The target was a type II toxin-antitoxin system VapC family toxin from Alphaproteobacteria.

Target sequence: MILLDTNVISELMRENPDPDVARWFSLNDGDAALPAIAVAELAFGIAKLPEGARRNALGQRLVEWRLRFADRSPGFTSNTAMLYGEIMANARRGGHNMAIPDAQIAAIALEHDCALATRNGRDFATTSVALINPWHAA

Starting nanobody (VHH), numbered sequentially along the chain: QVQLQESGGGLVQPGGSLRLSCIASGRTSSIAIVGWFRQVPGKERTFVSGIDFLIEKTYYVNSVKGRFTISRDRAKNTVYLQMNSLKPEDTAVYYCAALLKREDKAYWGQGTQVTVSS

Predicted complex (target, then binder):
């Protein structure tokens, strides 16, 4: 199972996604998973947009993704929270100010033994999460 | 658990209309979203329209906007897809899916065939 970071999902939701990301996803969609934390970030980003065609189109794409990936949408639980605490403490000891959503997604990835697909592997450098960059995977 | 049953498919001429129904049974108060998908043989299911019960919004892909209308009858636990101005490219098996409020699990109906031809 490959966990999708918010930036990968955002790219795939664009009208003209990066062709390398689109090709990577077409080859890996059977293994892809939609973490609840990424849904939260996407939902917030969409809700901040003014009413109009762009907000409606992105909302439609997010509903489509939630329905298609419902069986592969791991959440953040109290078990996940224990891993999250270790990740954040370790990042701080290493001098990294890791964003809360990133640490939450990394914790989900570790709990489920998933690789994480992300554009920004640097943000996860203090973690043991296996990283894939779909922009450069091919 | 929730069970979904589609109905209302059939054969219709171009420009015609059909109304699909998605009837939910079981723990229907737990449904958060209902979506319609369609599938042409040899291709993956594609999203058509959805209704989000939590934020009270409806969604349509561009190819059906203005022609299709999704709606809900809470008393009958039914979601409708009114399909007007049907085109041959709308020919597919139509599936409804429901996402529950407290589970990351989707439930799917069995599908109903829609055929648009002269």
């Amino acid at each position: 199972m490959i966990l999708l970071d918010t930036n990968v999902i955002s790219e795939l939701m664009r009208e003209n996604p990066d062709p390398d990301v689109a090709r990577w996803f077409s080859l890996n969609d059977g293994d892809a998973a939609l973490p609840a934390i990424a849904v939260a970030e996407l939902a917030f980003g969409i809700a901040k947009l003014p009413e109009g065609a762009r907000r409606n189109a992105l909302g439609q794409r997010l509903v489509e993704w939630r329905l298609r990936f419902a069986d592969r949408s791991p959440g953040f639980t109290s078990n996940t929270a224990m891993l999250y605490g270790e990740i954040m403490a370790n990042a701080r000891r290493g001098g990294h100010n890791m964003a809360i959503p990133d640490a939450q997604i990394a914790a989900i990835a570790l709990e489920h033994d998933c690789a994480l697909a992300t554009r920004n592997g640097r943000d996860f450098a203090t973690t043991s999460v296996a990283l894939i960059n779909p922009w450069h995977a091919a | 658990q929730v069970q979904l049953q589609e109905s209302g498919g059939g054969l219709v001429q171009p420009g015609g209309s059909l109304r699909l129904s998605c009837i939910a049974s079981g723990r229907t108060s737990s449904i958060a979203i209902v979506g319609w998908f369609r599938q042409v043989p040899g291709k993956e299911r594609t999203f058509v329209s959805g209704i989000d019960f939590l934020i009270e919004k409806t969604y349509y892909v561009n190819s059906v906007k203005g022609r299709f209308t999704i709606s809900r009858d809470r008393a009958k636990n039914t979601v409708y897809l009114q399909m007007n101005s049907l085109k041959p490219e709308d020919t597919a098996v139509y599936y409804c899916a429901a996402l529950l409020k407290r589970e990351d699990k989707a439930y799917w109906g069995q599908g109903t065939q829609v055929t648009v031809s002269s």

All structures and effects described here were computed, with each effect drawn from a prediction of the interface rather than a measurement.

## Candidate 1

The first candidate carried p.Tyr59Thr + p.Leu99Gly + p.Ala106Asp, in the binder's CDR2 and CDR3. The starting design, the initial template, had no reliable placement on the target, so these residues had no assignable contacts. Under these mutations, the interface was predicted to become weaker. Placement remained uncertain, leaving the loss unexplained, and the template was kept.

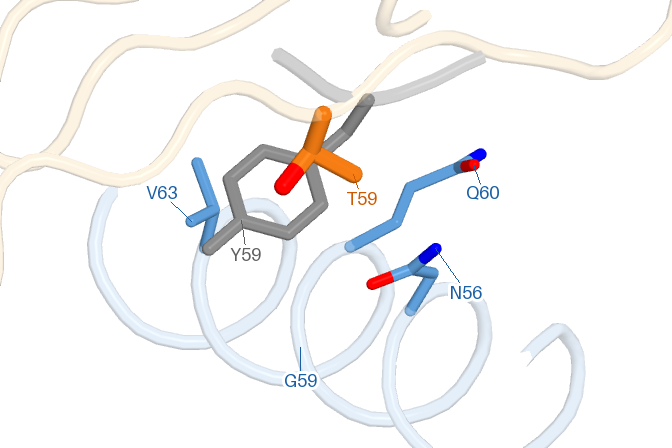
The p.Tyr59Thr site is shown with target Asn56, Gly59, Gln60 and Val63, with the old side chain gray, the new one orange and target residues blue. In every panel, a dashed line is a polar contact in that particular model; the description keeps to bonds found in a majority of the models.

## Candidate 2

Next came p.Leu99Ala + p.Asp104Pro, both in CDR3, where contacts were still undefined. This pair strengthened predicted binding and became the template. The binder now had a credible pose, with its Ala99 grazing target Leu67 and Ala70, and its Pro104 grazing target Ala70, Asp71 and Ser73. Removing a negative charge near target Asp71 may have helped, as may trimming the leucine, but neither mutation was tried alone.

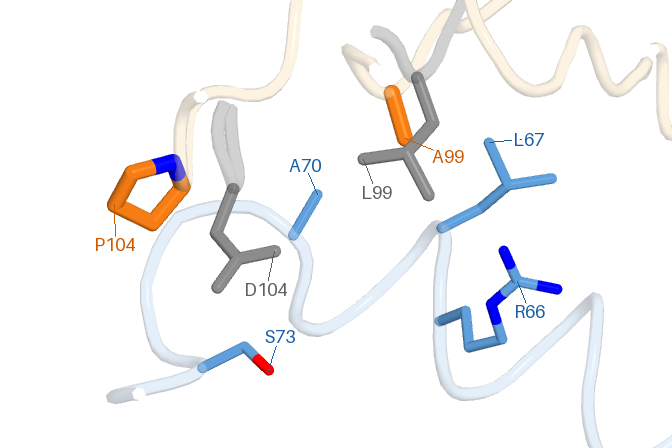
The p.Leu99Ala + p.Asp104Pro sites appear with target Arg66, Leu67, Ala70 and Ser73.

## Candidate 3

The mutation p.Tyr59Trp enlarged a CDR2 ring that lay against Gly59, Gln60 and Val63 of a target helix. Predicted affinity was similar to the template's, and the tyrosine stayed. Tryptophan covered the same residues. Glycine leaves a helix surface open, and either flat ring could probably rest there.

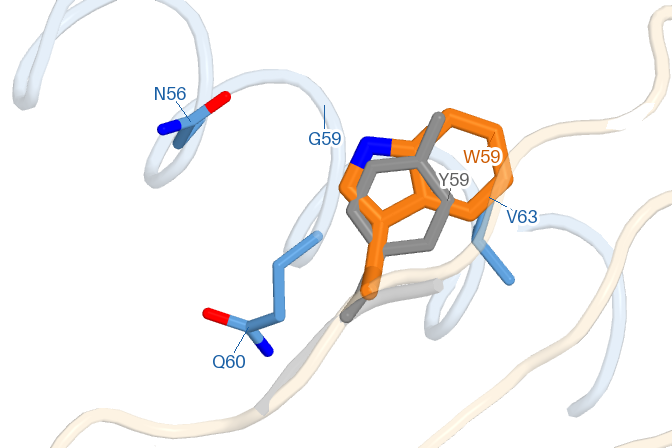
The p.Tyr59Trp site appears with target Asn56, Gly59, Gln60 and Val63.

## Candidate 4

In CDR3, p.Pro104Asn replaced a proline in light contact with the target loop at Ala70, Asp71 and Ser73. The modelled interface became neither stronger nor weaker, so proline was retained. Asparagine settled against target Asp71 and Ser73 and hydrogen-bonded to the Ser73 backbone. That bond may only have compensated for lost bonds to water or for the lost rigidity of proline.

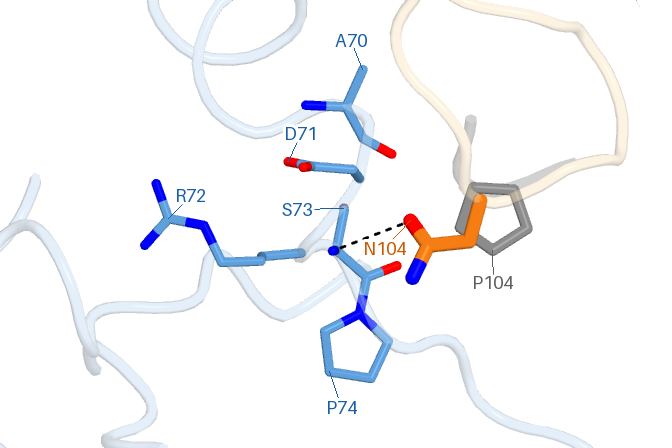
The p.Pro104Asn site appears with the target stretch from Ala70 to Pro74.

## Candidate 5

This candidate combined p.Ile33Leu + p.Ala98Asp. The binder's Ile33, in CDR1, rested on target Arg66 and Leu67, while its Ala98, in CDR3, brushed Leu67. The pair weakened predicted binding and was dropped. No dependable pose remained. A charge beside the nonpolar target Leu67 could have been costly, as could the altered branching at binder position 33.

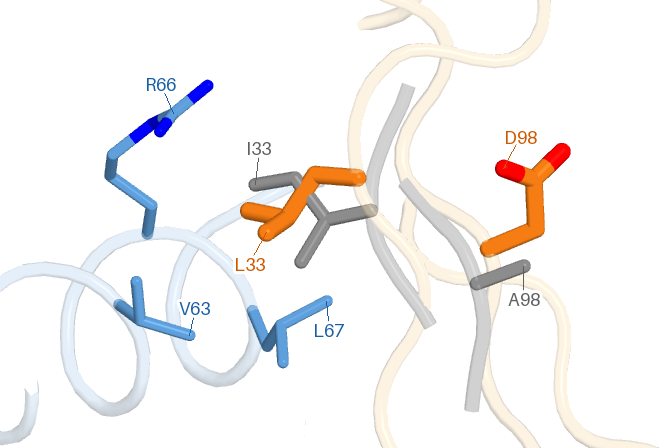
The p.Ile33Leu + p.Ala98Asp sites appear with target Val63, Arg66 and Leu67.

## Candidate 6

With p.Ile33Thr + p.Pro104Lys, the binder changed both its contact with target Arg66 and Leu67 and its light touch on target Ala70, Asp71 and Ser73. Predicted affinity was far lower than the template's, and neither mutation was kept. The complex could not be modelled with confidence. Threonine offers less nonpolar surface and lysine loosens a loop that proline restrains, so either could have been responsible.

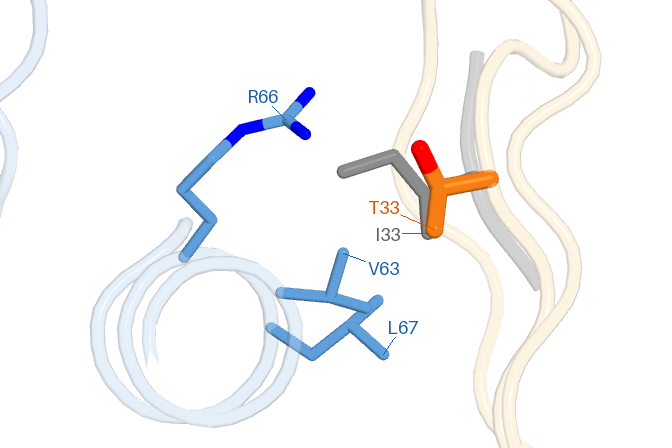
The p.Ile33Thr site appears with target Val63, Arg66 and Leu67.

## Candidate 7

The CDR2 pair p.Lys57Arg + p.Thr58Ala altered a lysine near the like-charged target Arg55 and a threonine with no consistent target contact. Under these mutations, the predicted interface became stronger, and the candidate became the template.

Binder Arg57 was still near target Arg55, but formed a salt bridge with target Glu51 and a hydrogen bond with target Asn56. Binder Ala58 stayed clear of the target, and a backbone hydrogen bond between binder Lys105 and target Ala70 disappeared. Arginine's longer reach and branched set of hydrogen-bond donors offered a plausible explanation, although its effect was not isolated.

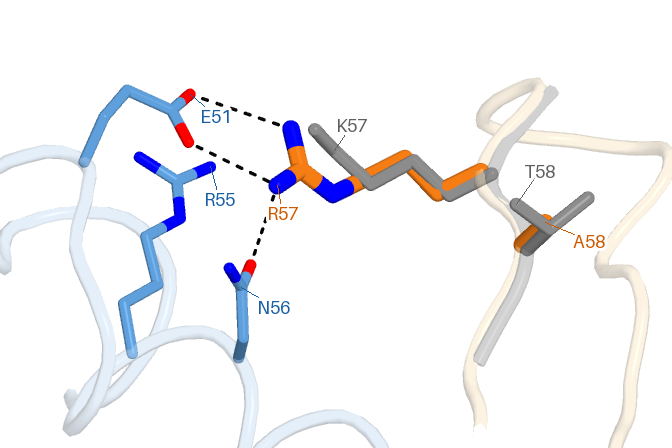
The p.Lys57Arg + p.Thr58Ala sites appear with target Glu51, Arg55 and Asn56.

## Candidate 8

The mutations p.Gly35Trp + p.Arg57Leu replaced a CDR1 glycine that skimmed target Leu67 and the arginine bonded to target Glu51 and Asn56. They greatly weakened predicted binding and were discarded. The pose became unreliable. Leucine could make neither polar bond, and tryptophan may have crowded the space next to target Leu67.

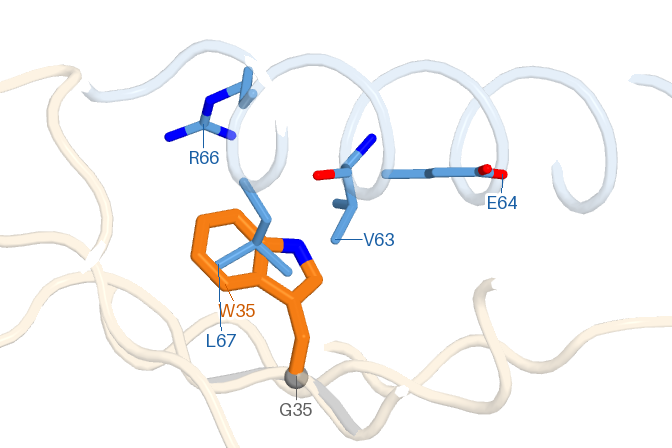
The p.Gly35Trp site, with the variant laid onto the template's pose, appears with target Val63, Glu64, Arg66 and Leu67.

## Candidate 9

On its own, p.Tyr59Ile exchanged the ring over target Gly59, Gln60 and Val63 for a branched aliphatic side chain. Predicted affinity fell far below that of the template, which was kept. No convincing placement was found. Since tryptophan had been tolerated, this patch seemed to need a broad aromatic face, with hydrophobicity alone being insufficient.

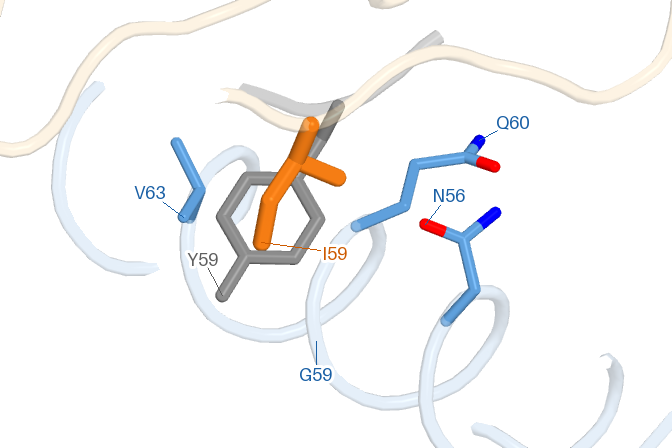
The p.Tyr59Ile site appears with target Asn56, Gly59, Gln60 and Val63.

## Candidate 10

The mutation p.Leu100Asp changed a CDR3 leucine that had no lasting contact with the target. The modelled interface became much stronger, making this the new template. Aspartate also stayed off the target, but binder Lys105 regained its backbone hydrogen bond with target Ala70, and binder Ala106 settled against that same residue. The benefit was therefore probably indirect, perhaps from a loop shape that better presented these nearby residues.

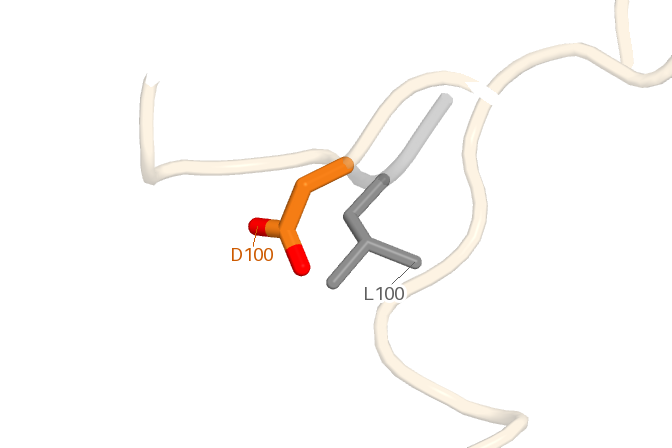
The p.Leu100Asp site is shown, with no target residue near enough to be drawn.

## Candidate 11

This candidate carried p.Arg57Thr + p.Tyr59Ile + p.Pro104Leu. In the template, the arginine bonded to target Glu51 and Asn56, the tyrosine covered target Gly59, Gln60 and Val63, and the proline leaned on target Asp71. The combination sharply weakened predicted binding and was set aside. It had no trustworthy pose. Isoleucine at binder position 59 had been damaging alone and may have been enough, though threonine also gave up the salt bridge.

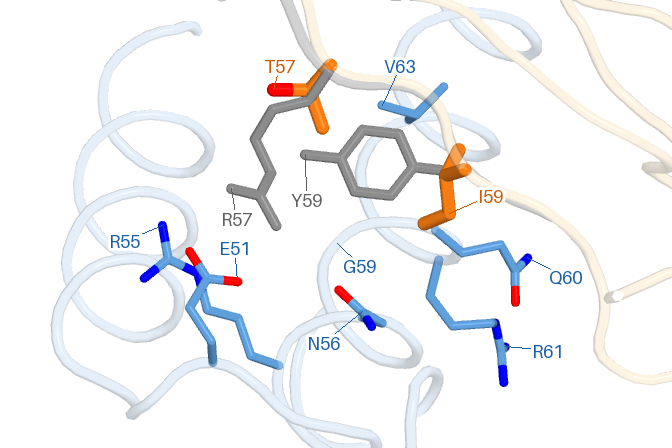
The p.Arg57Thr + p.Tyr59Ile sites, with the variant laid onto the template's pose, appear with target residues including Glu51, Arg55, Asn56, Gly59, Gln60 and Val63.

## Candidate 12

In CDR1, p.Val34Thr replaced a valine at the fringe of target Leu67 with a polar residue of similar shape. Predicted affinity was about level with the template's, and the mutation was not adopted here. Threonine made no regular target contact, suggesting that the valine's faint touch had contributed little.

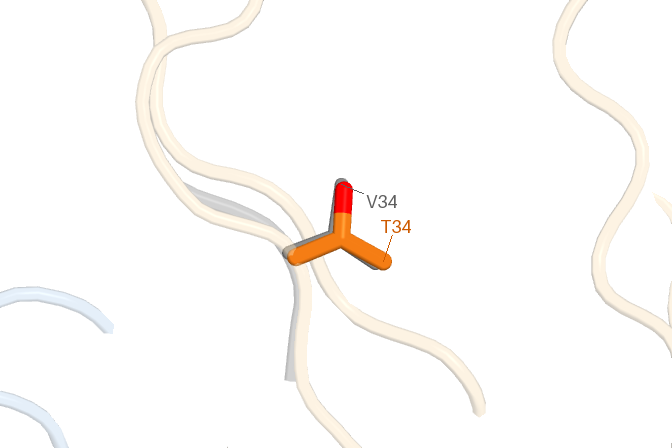
The p.Val34Thr site is shown, with no target residue within drawing range.

## Candidate 13

Next was p.Leu54Ile + p.Pro104Leu + p.Ala106Leu. The binder's Leu54, in CDR2, grazed target Arg66, its Pro104 rested on target Asp71, and its Ala106 met target Ala70 and Asp71. Under these mutations, the predicted interface became much weaker, and the template stood.

Binder Ile54 lost contact and Leu104 only brushed target Ala70 and Asp71. Binder Leu106 lay against target Leu67 and Ala70, and framework Phe47 also reached Leu67, but the binder's Lys105 lost its backbone bond to target Ala70. The bulkier CDR3 residues may have pushed the loop out of position, outweighing the added nonpolar contact.

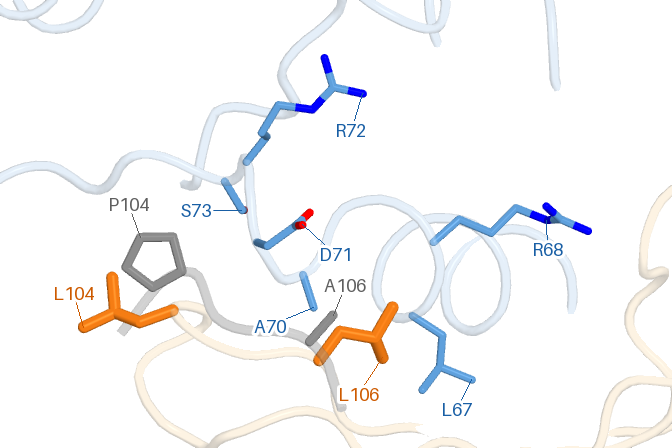
The p.Pro104Leu + p.Ala106Leu sites appear with target Leu67, Arg68 and Ala70 through Ser73.

## Candidate 14

The set p.Ile33Trp + p.Arg57Tyr + p.Pro104Met altered the binder's contacts with target Arg66 and Leu67, with Glu51 and Asn56, and with Asp71, respectively. It greatly weakened predicted binding and was not carried forward. The binder could no longer be placed reliably. Crowding by tryptophan and loss of the salt bridge were both plausible causes, but the three mutations could not be separated.

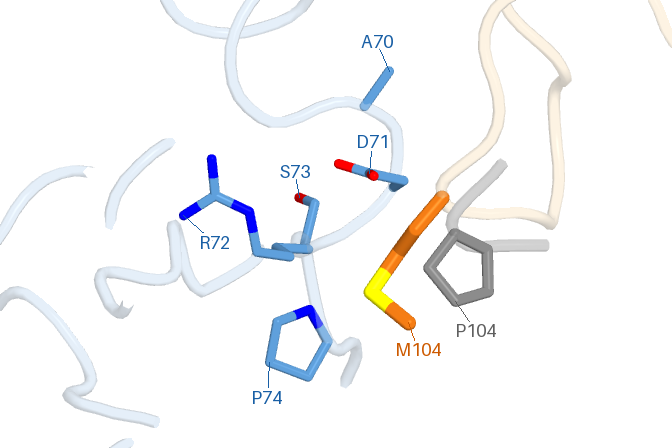
The p.Pro104Met site appears with the target stretch from Ala70 to Pro74.

## Candidate 15

The mutations p.Ser29Asp + p.Val34Thr + p.Leu54Gly lay at the binder's margins. Its Ser29, in CDR1, made no persistent contact, while its Val34 and Leu54 just reached target Leu67 and Arg66, respectively. Predicted affinity was higher than the template's, and all three were adopted. None of the new residues held a target contact, so the contacts did not explain the gain. Because p.Val34Thr alone had been neutral, the gain probably involved at least one of the other two.

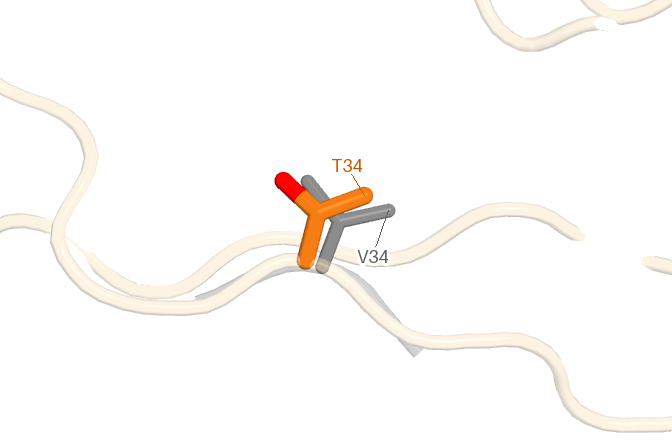
The p.Val34Thr site is shown, with no target residue close enough to include.

## Candidate 16

This candidate combined p.Arg57Gln + p.Tyr59Ser + p.Pro104Asn. The arginine had bonded to target Glu51 and Asn56, the tyrosine had covered target Gly59, Gln60 and Val63, and the proline had rested on target Asp71 and Ser73. The modelled interface became far weaker, so the template was unchanged.

Binder Gln57 merely lay against target Gly59. Binder Ser59 touched target Gln60 and Val63 and hydrogen-bonded to the Gln60 backbone, while binder Asn104 again bonded to the target's Ser73 backbone. In the framework, Arg45 lost its backbone hydrogen bond to target Arg68, and Phe47 lost contact with target Gln60 and Val63. As p.Pro104Asn had been neutral in an earlier template, the missing salt bridge and ring were the likelier causes.

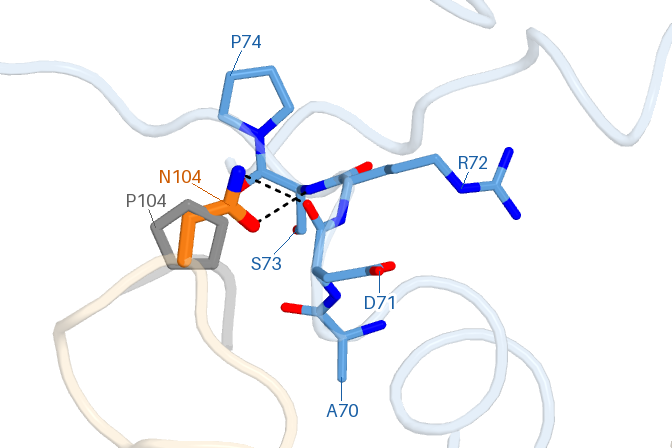
The p.Pro104Asn site appears with target Ala70, Asp71, Arg72, Ser73 and Pro74.

## Candidate 17

With p.Tyr59Gln + p.Ala99Met + p.Ala106Ile, the binder changed the ring over target Gly59, Gln60 and Val63, an alanine grazing target Arg66, Leu67 and Ala70, and another set against Ala70. These mutations markedly weakened predicted binding and were not kept.

Binder Gln59 retained the tyrosine's partners and added a hydrogen bond to the target's Gln60 backbone. Binder Met99 pressed on target Arg66 and Ala70, Ile106 on target Leu67 and Ala70, and Phe47 gained contact with target Leu67. The extra contacts apparently could not offset the missing aromatic face, the added CDR3 bulk, or both.

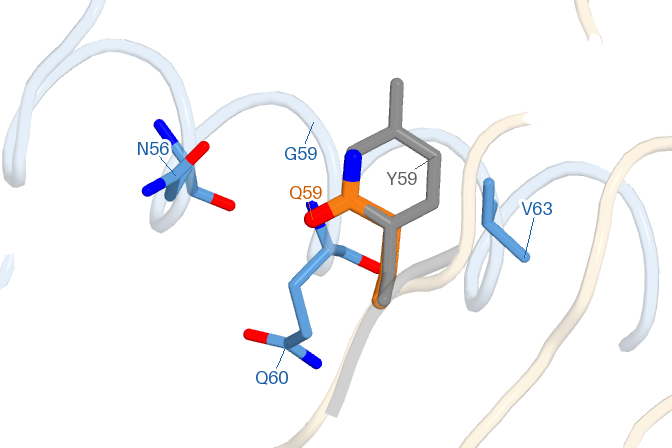
The p.Tyr59Gln site appears with target Asn56, Gly59, Gln60 and Val63.

## The resulting design

Candidate 15 was the best overall, with a confidently modelled interface and far stronger predicted binding than the start. It carried p.Ser29Asp + p.Val34Thr + p.Leu54Gly + p.Lys57Arg + p.Thr58Ala + p.Leu99Ala + p.Leu100Asp + p.Asp104Pro.

Its sequence: QVQLQESGGGLVQPGGSLRLSCIASGRTDSIAITGWFRQVPGKERTFVSGIDFGIERAYYVNSVKGRFTISRDRAKNTVYLQMNSLKPEDTAVYYCAAADKREPKAYWGQGTQVTVSS

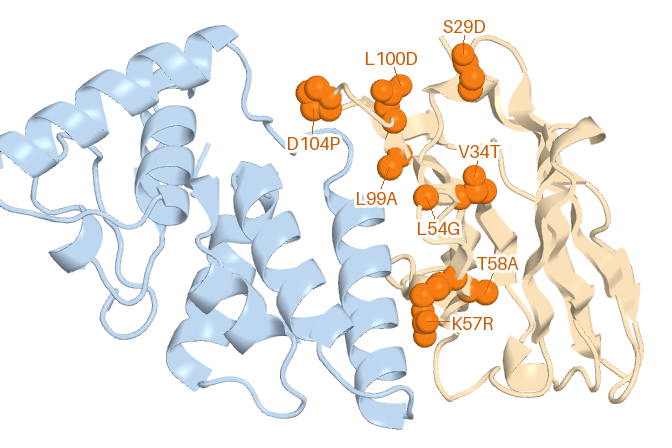
The whole final complex is shown with the target pale blue, the binder pale orange and side chains that differ from the start as orange spheres.

## What the predictions favored

Along the target helix, the predictions favored an aromatic residue, tyrosine or tryptophan, at binder position 59 over target Gly59, Gln60 and Val63. They favored arginine at binder position 57, reaching target Glu51 and Asn56, and isoleucine at position 33 against target Arg66 and Leu67, although these two positions were only varied alongside others.

Several supporting binder residues were never mutated. Asp52 formed a salt bridge with target Arg66. In the framework, Phe37 lay against target Leu67 and Arg68, Phe47 lay against target Gln60, Val63 and Glu64, and Arg45 made a backbone hydrogen bond to target Arg68.

At the target loop from Ala70 to Ser73, the predictions favored compact CDR3 side chains: alanine at binder positions 99 and 106, and proline or asparagine at 104, with the Lys105 backbone bonded to target Ala70. Aspartate was strongly preferred to leucine at binder position 100, despite making no steady contact itself.

The changes to avoid were a nonaromatic residue at binder position 59 and, on the weaker evidence of combined mutations, loss of Arg57, replacement of Ile33, a charge at 98, or added bulk at 35, 99, 104 or 106. Extra hydrogen bonds or nonpolar contacts did not by themselves improve predicted binding.